Mutating an antibody Fv against a MoaD/ThiS family protein

The starting design was an antibody Fv modelled against a MoaD/ThiS family protein from a Candidatus Bathyarchaeota archaeon, sitting across the target's strands and neighbouring loops.

Target sequence: MENLKVTVRFYASLRERLGVKKVNLQLEEGSSFTSAMEKLAETLGNKADAIFDKLKIKDSVMVSVNNNLVKPSDLTELKLKDGDVIDIMPLPSGG

Starting design: VH: QVQLVQSGAEVKKPGASVKVSCKAFGYTTDTIYIHWVRQAPGQGLEWVGWIVPGPPFINYAQKFQGRVTMTRDTSISTAYMELSRLRSDDTAVYYCARSYDDKPRYDIWGQGTMVTVSS VL: DIQMTQSPSSVSASVGDRVTIACRASESKSLSLNWYQQRPGKAPQLLIYAKSNLHSGVPSRFSGSGSGTDFTLTINSLQPEDFATYYCQQVWGYELTFGGGTKLEIK

Backbone model:
Amino acid sequence: MENLKVTVRFYASLRERLGVKKVNLQLEEGSSFTSAMEKLAETLGNKADAIFDKLKIKDSVMVSVNNNLVKPSDLTELKLKDGDVIDIMPLPSGG
Amino acid sequence: QVQLVQSGAEVKKPGASVKVSCKAFGYTTDTIYIHWVRQAPGQGLEWVGWIVPGPPFINYAQKFQGRVTMTRDTSISTAYMELSRLRSDDTAVYYCARSYDDKPRYDIWGQGTMVTVSS
Amino acid sequence: DIQMTQSPSSVSASVGDRVTIACRASESKSLSLNWYQQRPGKAPQLLIYAKSNLHSGVPSRFSGSGSGTDFTLTINSLQPEDFATYYCQQVWGYELTFGGGTKLEIK
């Protein structure tokens, strides 16, 4: 039963590479950030390489949940709630 | 040509707040990051944080967590840095500088804003 | 936080000399390393980005190198306009760190 709605928004060069500004995800109650990202990768198809490397979010990409920047070390433990907004953009100076 | 123009010098008493502005000309895209860097008299450069003037990305140096707030007004391509509970060791020139998401360099700097905190 | 240790803190040199400035990171996690020049009373100016790339308009007498935790800026054949303070800067994760600076003075 999918009863979590999560919006994923893309910024900067990711909009051009992905061809979309946002994706809406329907998830099961209790879904983790990791599960949401797997569903996102499936939804993006071959364009998922803009964000993912071997099923993990690239080091060159940063993530915000509900306007709060989330460090990579915290992502695997993050639980999602209905109505959460995930923002994704390239890391500044990602060298 | 991209240019960053900052607000004028400020003199404050300990315990007050200061808000410095940084207006970007020539660029209004969400591919530009505005960094804030300060320099106390006779001292080196110290990074304060960054903000993107469009999307909701902000990050503060740990030293300033809880005292700094960075905001933006996207309609006028302006970023702001507000520092609260000022102390004498916050006396410094505050610079803004830009970077790109695909070019890891900070090639344009504002002229600097002197903030003096004295009793 | 990555700390950047820059050495020497100051150096005296003459026009025509070769000067090397070192920057050491506390950890080998550098995403990008940049070098800046700052003249008295002026904002810093970018010299070198991504360890070794010259920024547009920077003379070829400037060069950068290094890897891991150890990085250098080299100035060949110093000119009068090169007497300034130099800073390295590193990005690690979501934070940036500057070195303490090296003041290059005329002998």

Numbering runs sequentially along each chain, without an antibody scheme. Antibody residues are labelled heavy or light, and all others belong to the target. Every structure was computed, and the effect of each mutation was inferred from prediction rather than measured.

In CDR-H2, heavy Phe57 lay across target Met62, Val63, Ser64, Asp87 and Met89, while heavy Trp50 bridged Met62 and Pro92. Heavy Tyr33 in CDR-H1 also touched Pro92, and heavy Asp101 in CDR-H3 hydrogen-bonded to Ser13. Light Tyr94 in CDR-L3 rested against Met62, Leu69, Pro72 and Leu91. This was the first working design, and only a variant predicted to bind better could replace it.

Heavy D30T + Y33F + Y106F was computed to be negative for binding. Heavy Tyr33 had hydrogen-bonded to the backbone of target Pro90, which a phenylalanine side chain cannot do. Heavy Asp30 had only grazed Ala12 and Arg15, and heavy Tyr106 had no stable contact. The variant could not be placed reliably, so the responsible mutation remained unknown.

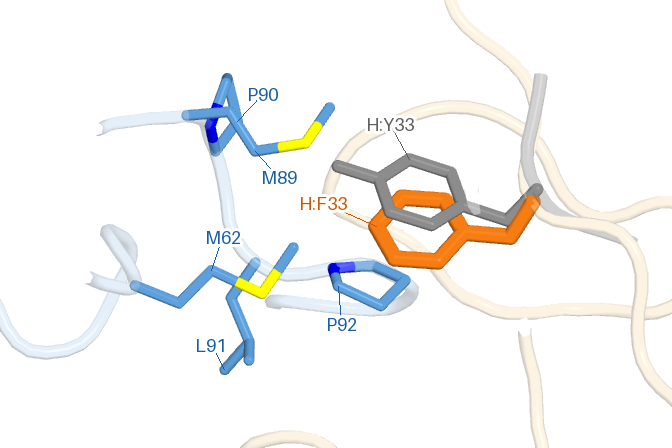
Heavy Y33F near target Pro90 and Pro92, with the old side chain gray, the new one orange and target residues blue. Only one of the repeated predictions is pictured each time, with dashes for its possible hydrogen bonds; the text counts only contacts that most of the models share.

The predicted verdict on light Y94W was essentially unchanged binding. Tryptophan kept the tyrosine's contacts with target Met62, Leu69 and Leu91 but lost Pro72. This hydrophobic patch seemed to accept the larger ring without rewarding it, and the tyrosine stayed.

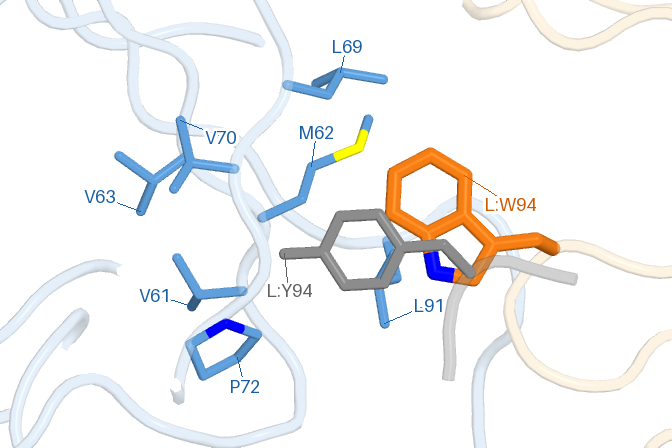
Light Y94W beside target Met62, Leu69, Pro72 and Leu91.

Introduced into the working design, heavy W50F + heavy V52L + light Y94I produced a predicted loss in binding. Heavy Trp50 and light Tyr94 had both covered target Met62, and heavy Val52 had touched Met89. No dependable pose emerged, but shrinking one aromatic side chain and removing another may have spoiled the fit around these methionines.

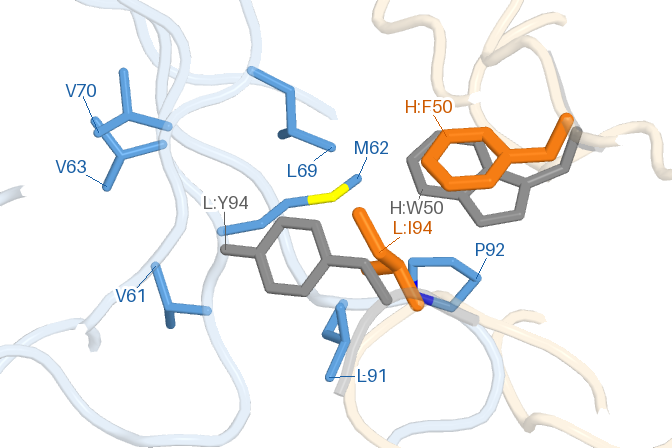
Light Y94I and heavy W50F with target Met62, Leu69, Leu91 and Pro92.

Applied to the working design, heavy P55A + P56N + D101Q was about neutral for modelled binding and was not kept. The pose shifted: heavy Ala55 still met target Tyr11, heavy Asn56 merely brushed Asn67, and heavy Trp50 left Pro92. Heavy Gln101 lost the aspartate's contacts with Ala12, Ser13 and Pro90, but neighbouring heavy Asp102 took up those partners, which probably compensated.

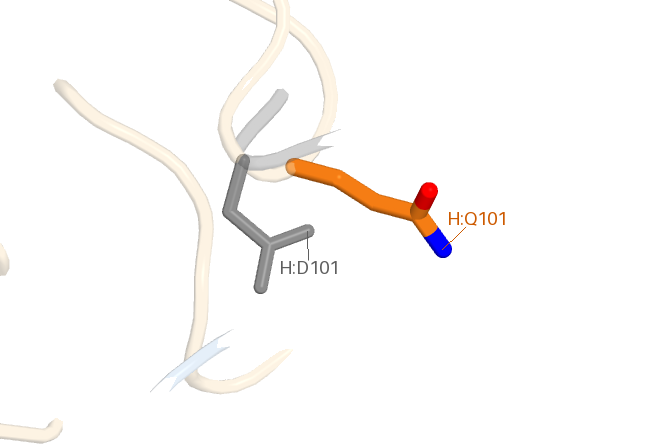
A close-up of heavy D101Q.

Once heavy T31G + heavy Y33A + light L31I was in the sequence, expected affinity was about the same, and the working design stood. Heavy Gly31 loosened the contact with target Ala12, heavy Ala33 gave up Pro90 and Pro92, and light position 31 remained out of contact. Heavy Asp101 also lost a hydrogen bond to Ser13. The contacts did not explain this tolerance, though it suggested that heavy Tyr33 was dispensable here.

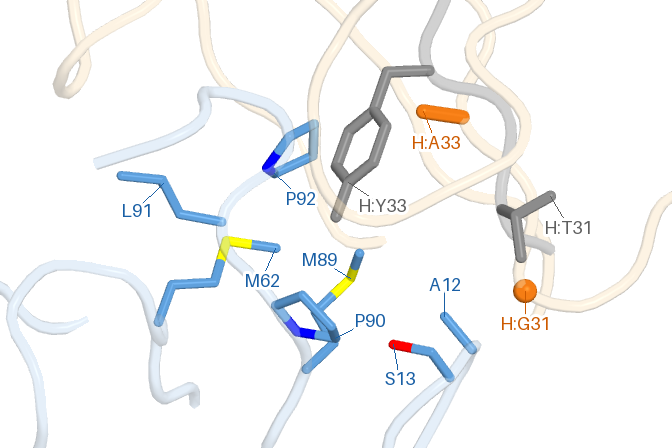
Heavy Y33A and T31G near target Ala12, Pro90 and Pro92.

Versus the working design, heavy Y33M + F57R + P104E was predicted to be the weaker binder. It put a charge where heavy Phe57 had covered the target's strands and another where heavy Pro104 had met Ser93, besides removing the ring of heavy Tyr33. Burying charge is costly because it strips away water, but with the pose uncertain this was only a possible cause.

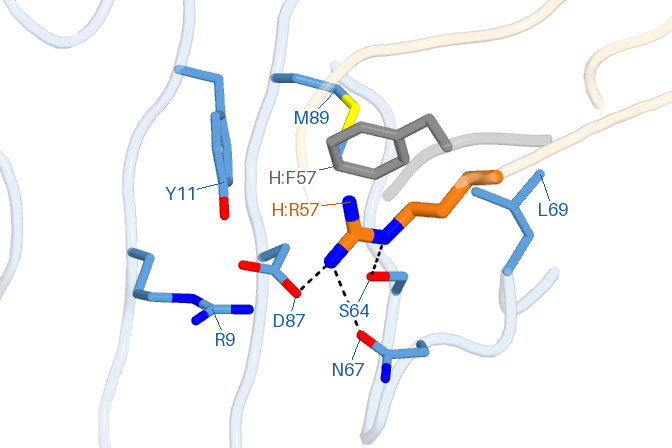
Heavy F57R among target Tyr11, Ser64, Asp87 and Met89.

Heavy F57R + heavy D101Y + light Y94F also computed as negative for binding, with no trustworthy placement. It replaced the aspartate that had bonded to target Ser13 and removed the hydroxyl of light Tyr94. The arginine was shared with the previous variant, hinting that nearby Asp87 was not enough to make a positive charge welcome beside Met62 and Met89.

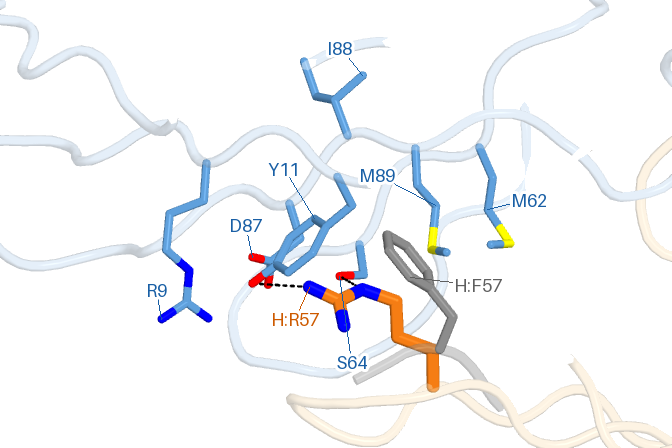
Heavy F57R with target Met62, Ser64, Asp87 and Met89.

For heavy H35M + F57K + P104H, the verdict was reduced predicted binding. Heavy His35 had only skimmed target Pro92, and heavy Pro104 had leaned on Ser93. The new contacts could not be established. A positive residue in place of heavy Phe57 had again accompanied a loss, although never alone, and removing the rigid proline from CDR-H3 could also have mattered.

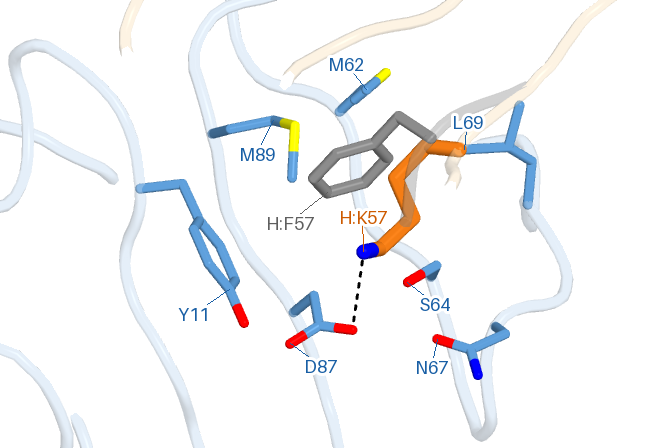
Heavy F57K with target Met62, Leu69, Asp87 and Met89.

Introducing heavy Y33E + S99R + Y106V produced a loss in computed binding and left the pose unresolved. Heavy Tyr33 had rested on target Pro92 and heavy Ser99 had just reached it, whereas heavy Tyr106 had no lasting contact. Placing charged side chains around a nonpolar proline ring was a plausible liability, though no mutation was isolated.

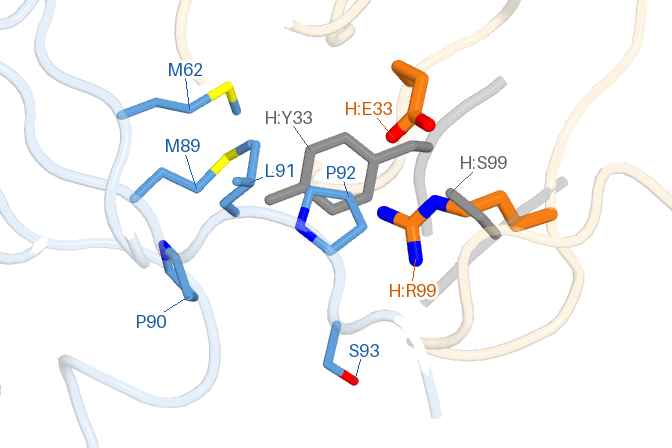
Heavy Y33E and S99R around target Pro90, Pro92 and Ser93.

Heavy Y33W + heavy F57S + light S32Y proved roughly binding-neutral in the prediction and was set aside. Heavy Ser57 kept only target Met89 from the phenylalanine's broad footprint, while heavy Trp33 spread over Met62, Pro90 and Pro92. Light Tyr32, like the serine before it, hardly reached Ser93. Extra packing from the tryptophan may have offset what the phenylalanine's removal cost.

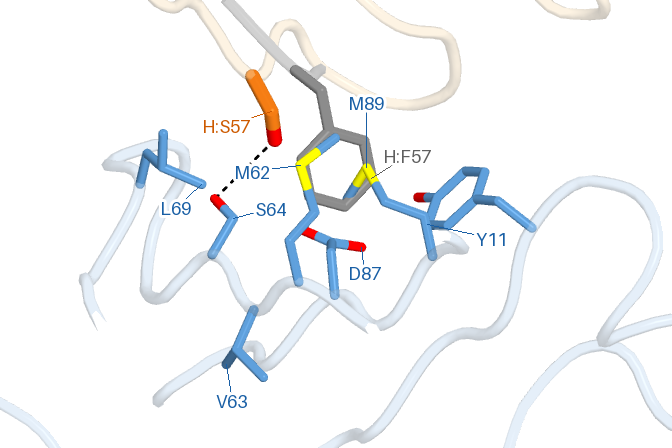
Heavy F57S facing target Met62, Val63, Ser64, Asp87 and Met89.

With heavy S99T in the sequence, predicted affinity was about unchanged, so the starting design remained in use. The serine's faint contact with target Pro92 disappeared, and heavy Phe57 lost Met62. Threonine adds a methyl group but no reach, and it found no steady partner.

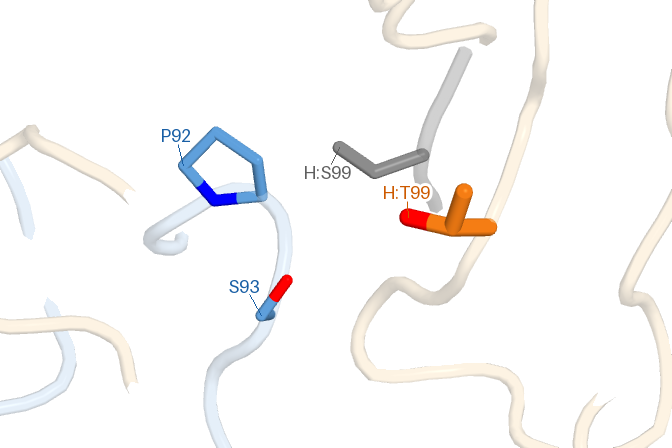
Heavy S99T near target Pro92 and Ser93.

Compared with the working design, heavy S99Q was predicted to be a far stronger binder. Where serine had scarcely met target Pro92, glutamine packed against it and hydrogen-bonded to its backbone. Nearby, heavy Asp101 settled against Ser13, and heavy Asp102 took over its contact with Pro90. Glutamine probably supplied the length that serine and threonine lacked, along with a hydrogen bond donor free of arginine's charge. This variant became the working design.

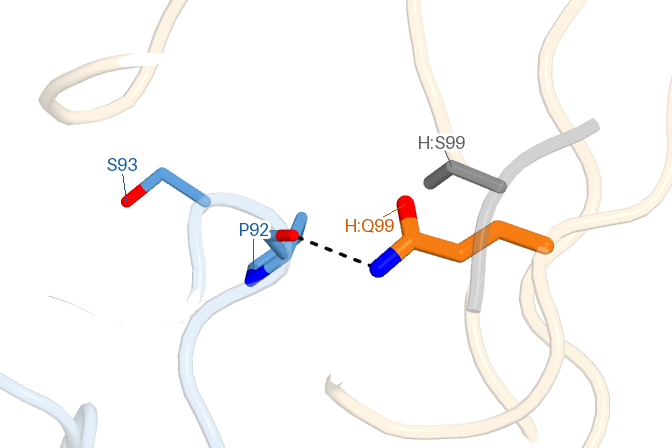
Heavy S99Q near target Pro92 and Ser93.

Computed against that new working design, heavy W50L was strongly negative for binding. The tryptophan had spanned target Met62 and Pro92, and with leucine no reliable pose remained. Methionine and proline both pack well against aromatic faces, so the broad indole was probably a central support. This fitted the earlier loss in the variant containing heavy W50F, and the tryptophan was retained.

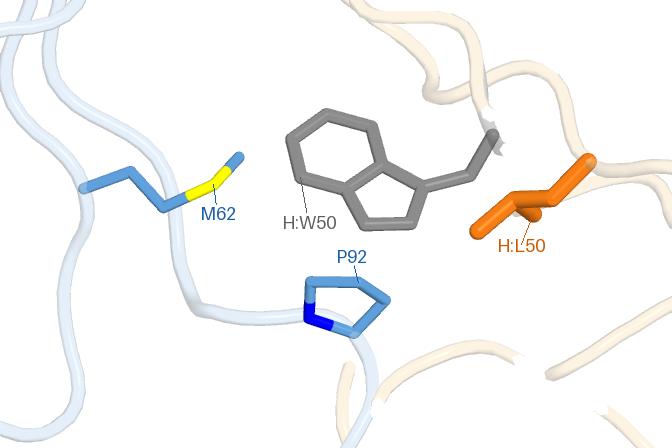
Heavy W50L with target Met62 and Pro92.

The verdict on heavy D101N was little change in modelled binding, and it was not adopted. Aspartate had hydrogen-bonded to both the backbone and side chain of target Ser13, whereas asparagine held no steady contact. Those bonds apparently added little, perhaps because water could satisfy the same groups.

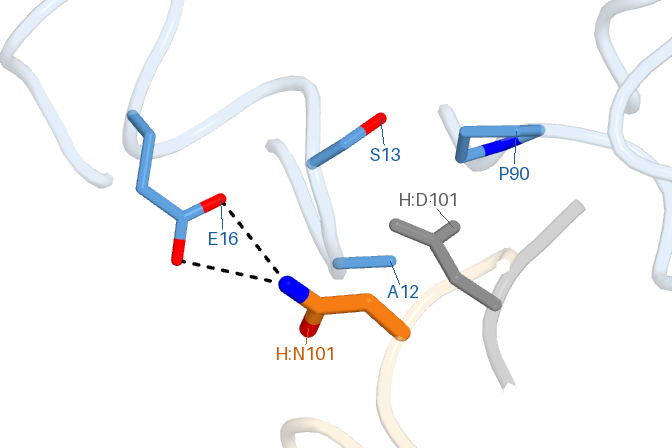
Heavy D101N near target Ala12, Ser13, Glu16 and Pro90.

Added to the working design, heavy Y33F + heavy D101Q + light Y94W produced a predicted gain in binding and was carried forward. Heavy Phe33 gave up the hydrogen bond to target Pro90, kept Met89 and Pro92, and added Ala12. Heavy Gln101 also touched Ala12, leaving the Ser13 backbone to heavy Asp102. Light Trp94 covered Leu69 as well as Met62 and Leu91, the tyrosine's remaining partners by this stage.

Each mutation had appeared earlier in a variant with flat or reduced predicted binding. Their value therefore seemed to depend on context, possibly on one another or on heavy Gln99, and none could be credited alone.

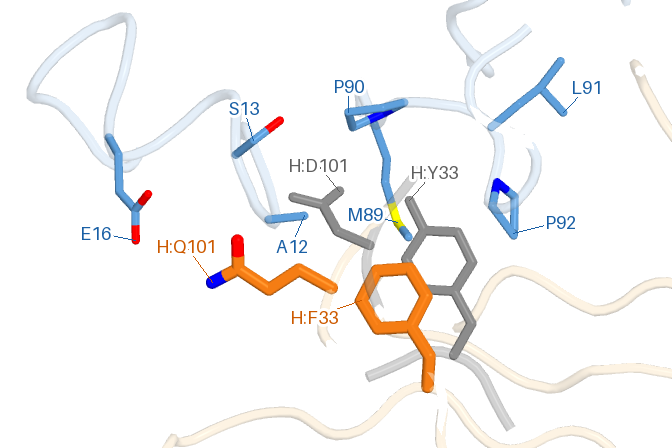
Heavy Y33F and D101Q with target Ala12, Ser13, Met89 and Pro92.

Applied to this updated working design, heavy T31D + P56N + F57M favored predicted binding and was kept. Heavy Thr31 and heavy Pro56 had by then no steady contacts. Heavy Asp31 packed against target Tyr11 and Ala12, hydrogen-bonded to the Ala12 backbone and formed a salt bridge with Arg15, while heavy Asn56 reached Asn67. Heavy Met57, flexible and nonpolar, preserved the phenylalanine's whole footprint. The gain plausibly came from adding polar contacts while keeping the hydrophobic cover, although the contributions were not separated.

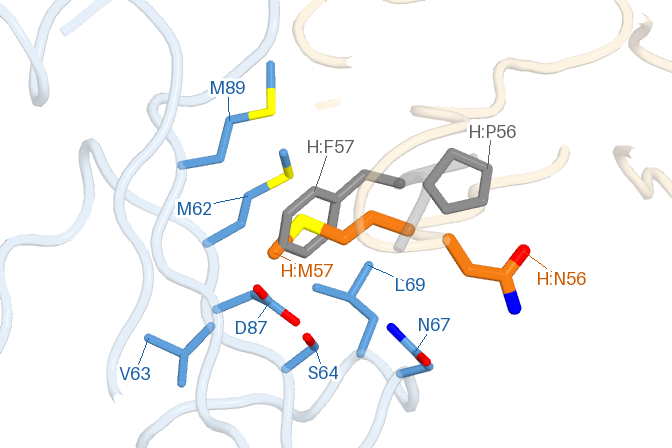
Heavy F57M and P56N with target Met62, Ser64, Asn67 and Met89.

That variant was the best design overall, predicted to bind far better than the start. It carried heavy T31D + Y33F + P56N + F57M + S99Q + D101Q, together with light Y94W.

Final design: VH: QVQLVQSGAEVKKPGASVKVSCKAFGYTTDDIFIHWVRQAPGQGLEWVGWIVPGPNMINYAQKFQGRVTMTRDTSISTAYMELSRLRSDDTAVYYCARQYQDKPRYDIWGQGTMVTVSS VL: DIQMTQSPSSVSASVGDRVTIACRASESKSLSLNWYQQRPGKAPQLLIYAKSNLHSGVPSRFSGSGSGTDFTLTINSLQPEDFATYYCQQVWGWELTFGGGTKLEIK

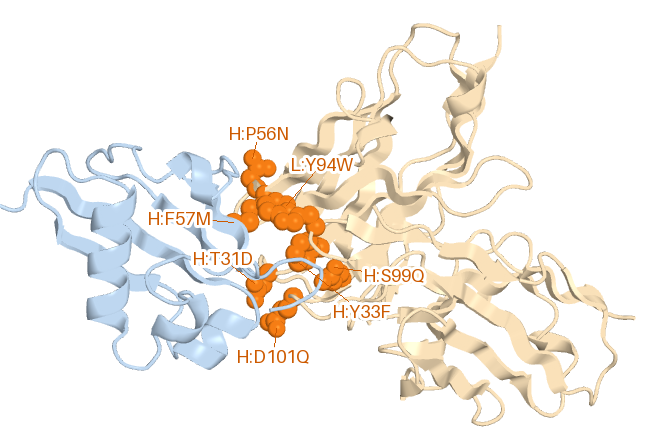
The final complex, with the target pale blue, the antibody pale orange and side chains that differ from the start as orange spheres.

The predictions favored a binder that covered the nonpolar surface around target Met62, Met89 and Pro92 and hydrogen-bonded to the adjoining loop backbone. The clearest evidence, from single mutations, supported a broad tryptophan at heavy 50 and a long, neutral glutamine at heavy 99, both against Pro92. Less directly, the predictions favored phenylalanine or methionine at heavy 57 across the strands, tyrosine or tryptophan at light 94 beside Leu69 and Leu91, and aspartate at heavy 31 facing Arg15. Heavy 33 and heavy 101 were more forgiving, and their original hydrogen bonds were not required.

The change most clearly disfavored was replacing heavy Trp50 with a smaller aliphatic residue. Positive charge at heavy 57, charged side chains crowding target Pro92, and replacement of heavy Pro104 or heavy Tyr106 also looked worth avoiding, though each was seen only alongside other mutations.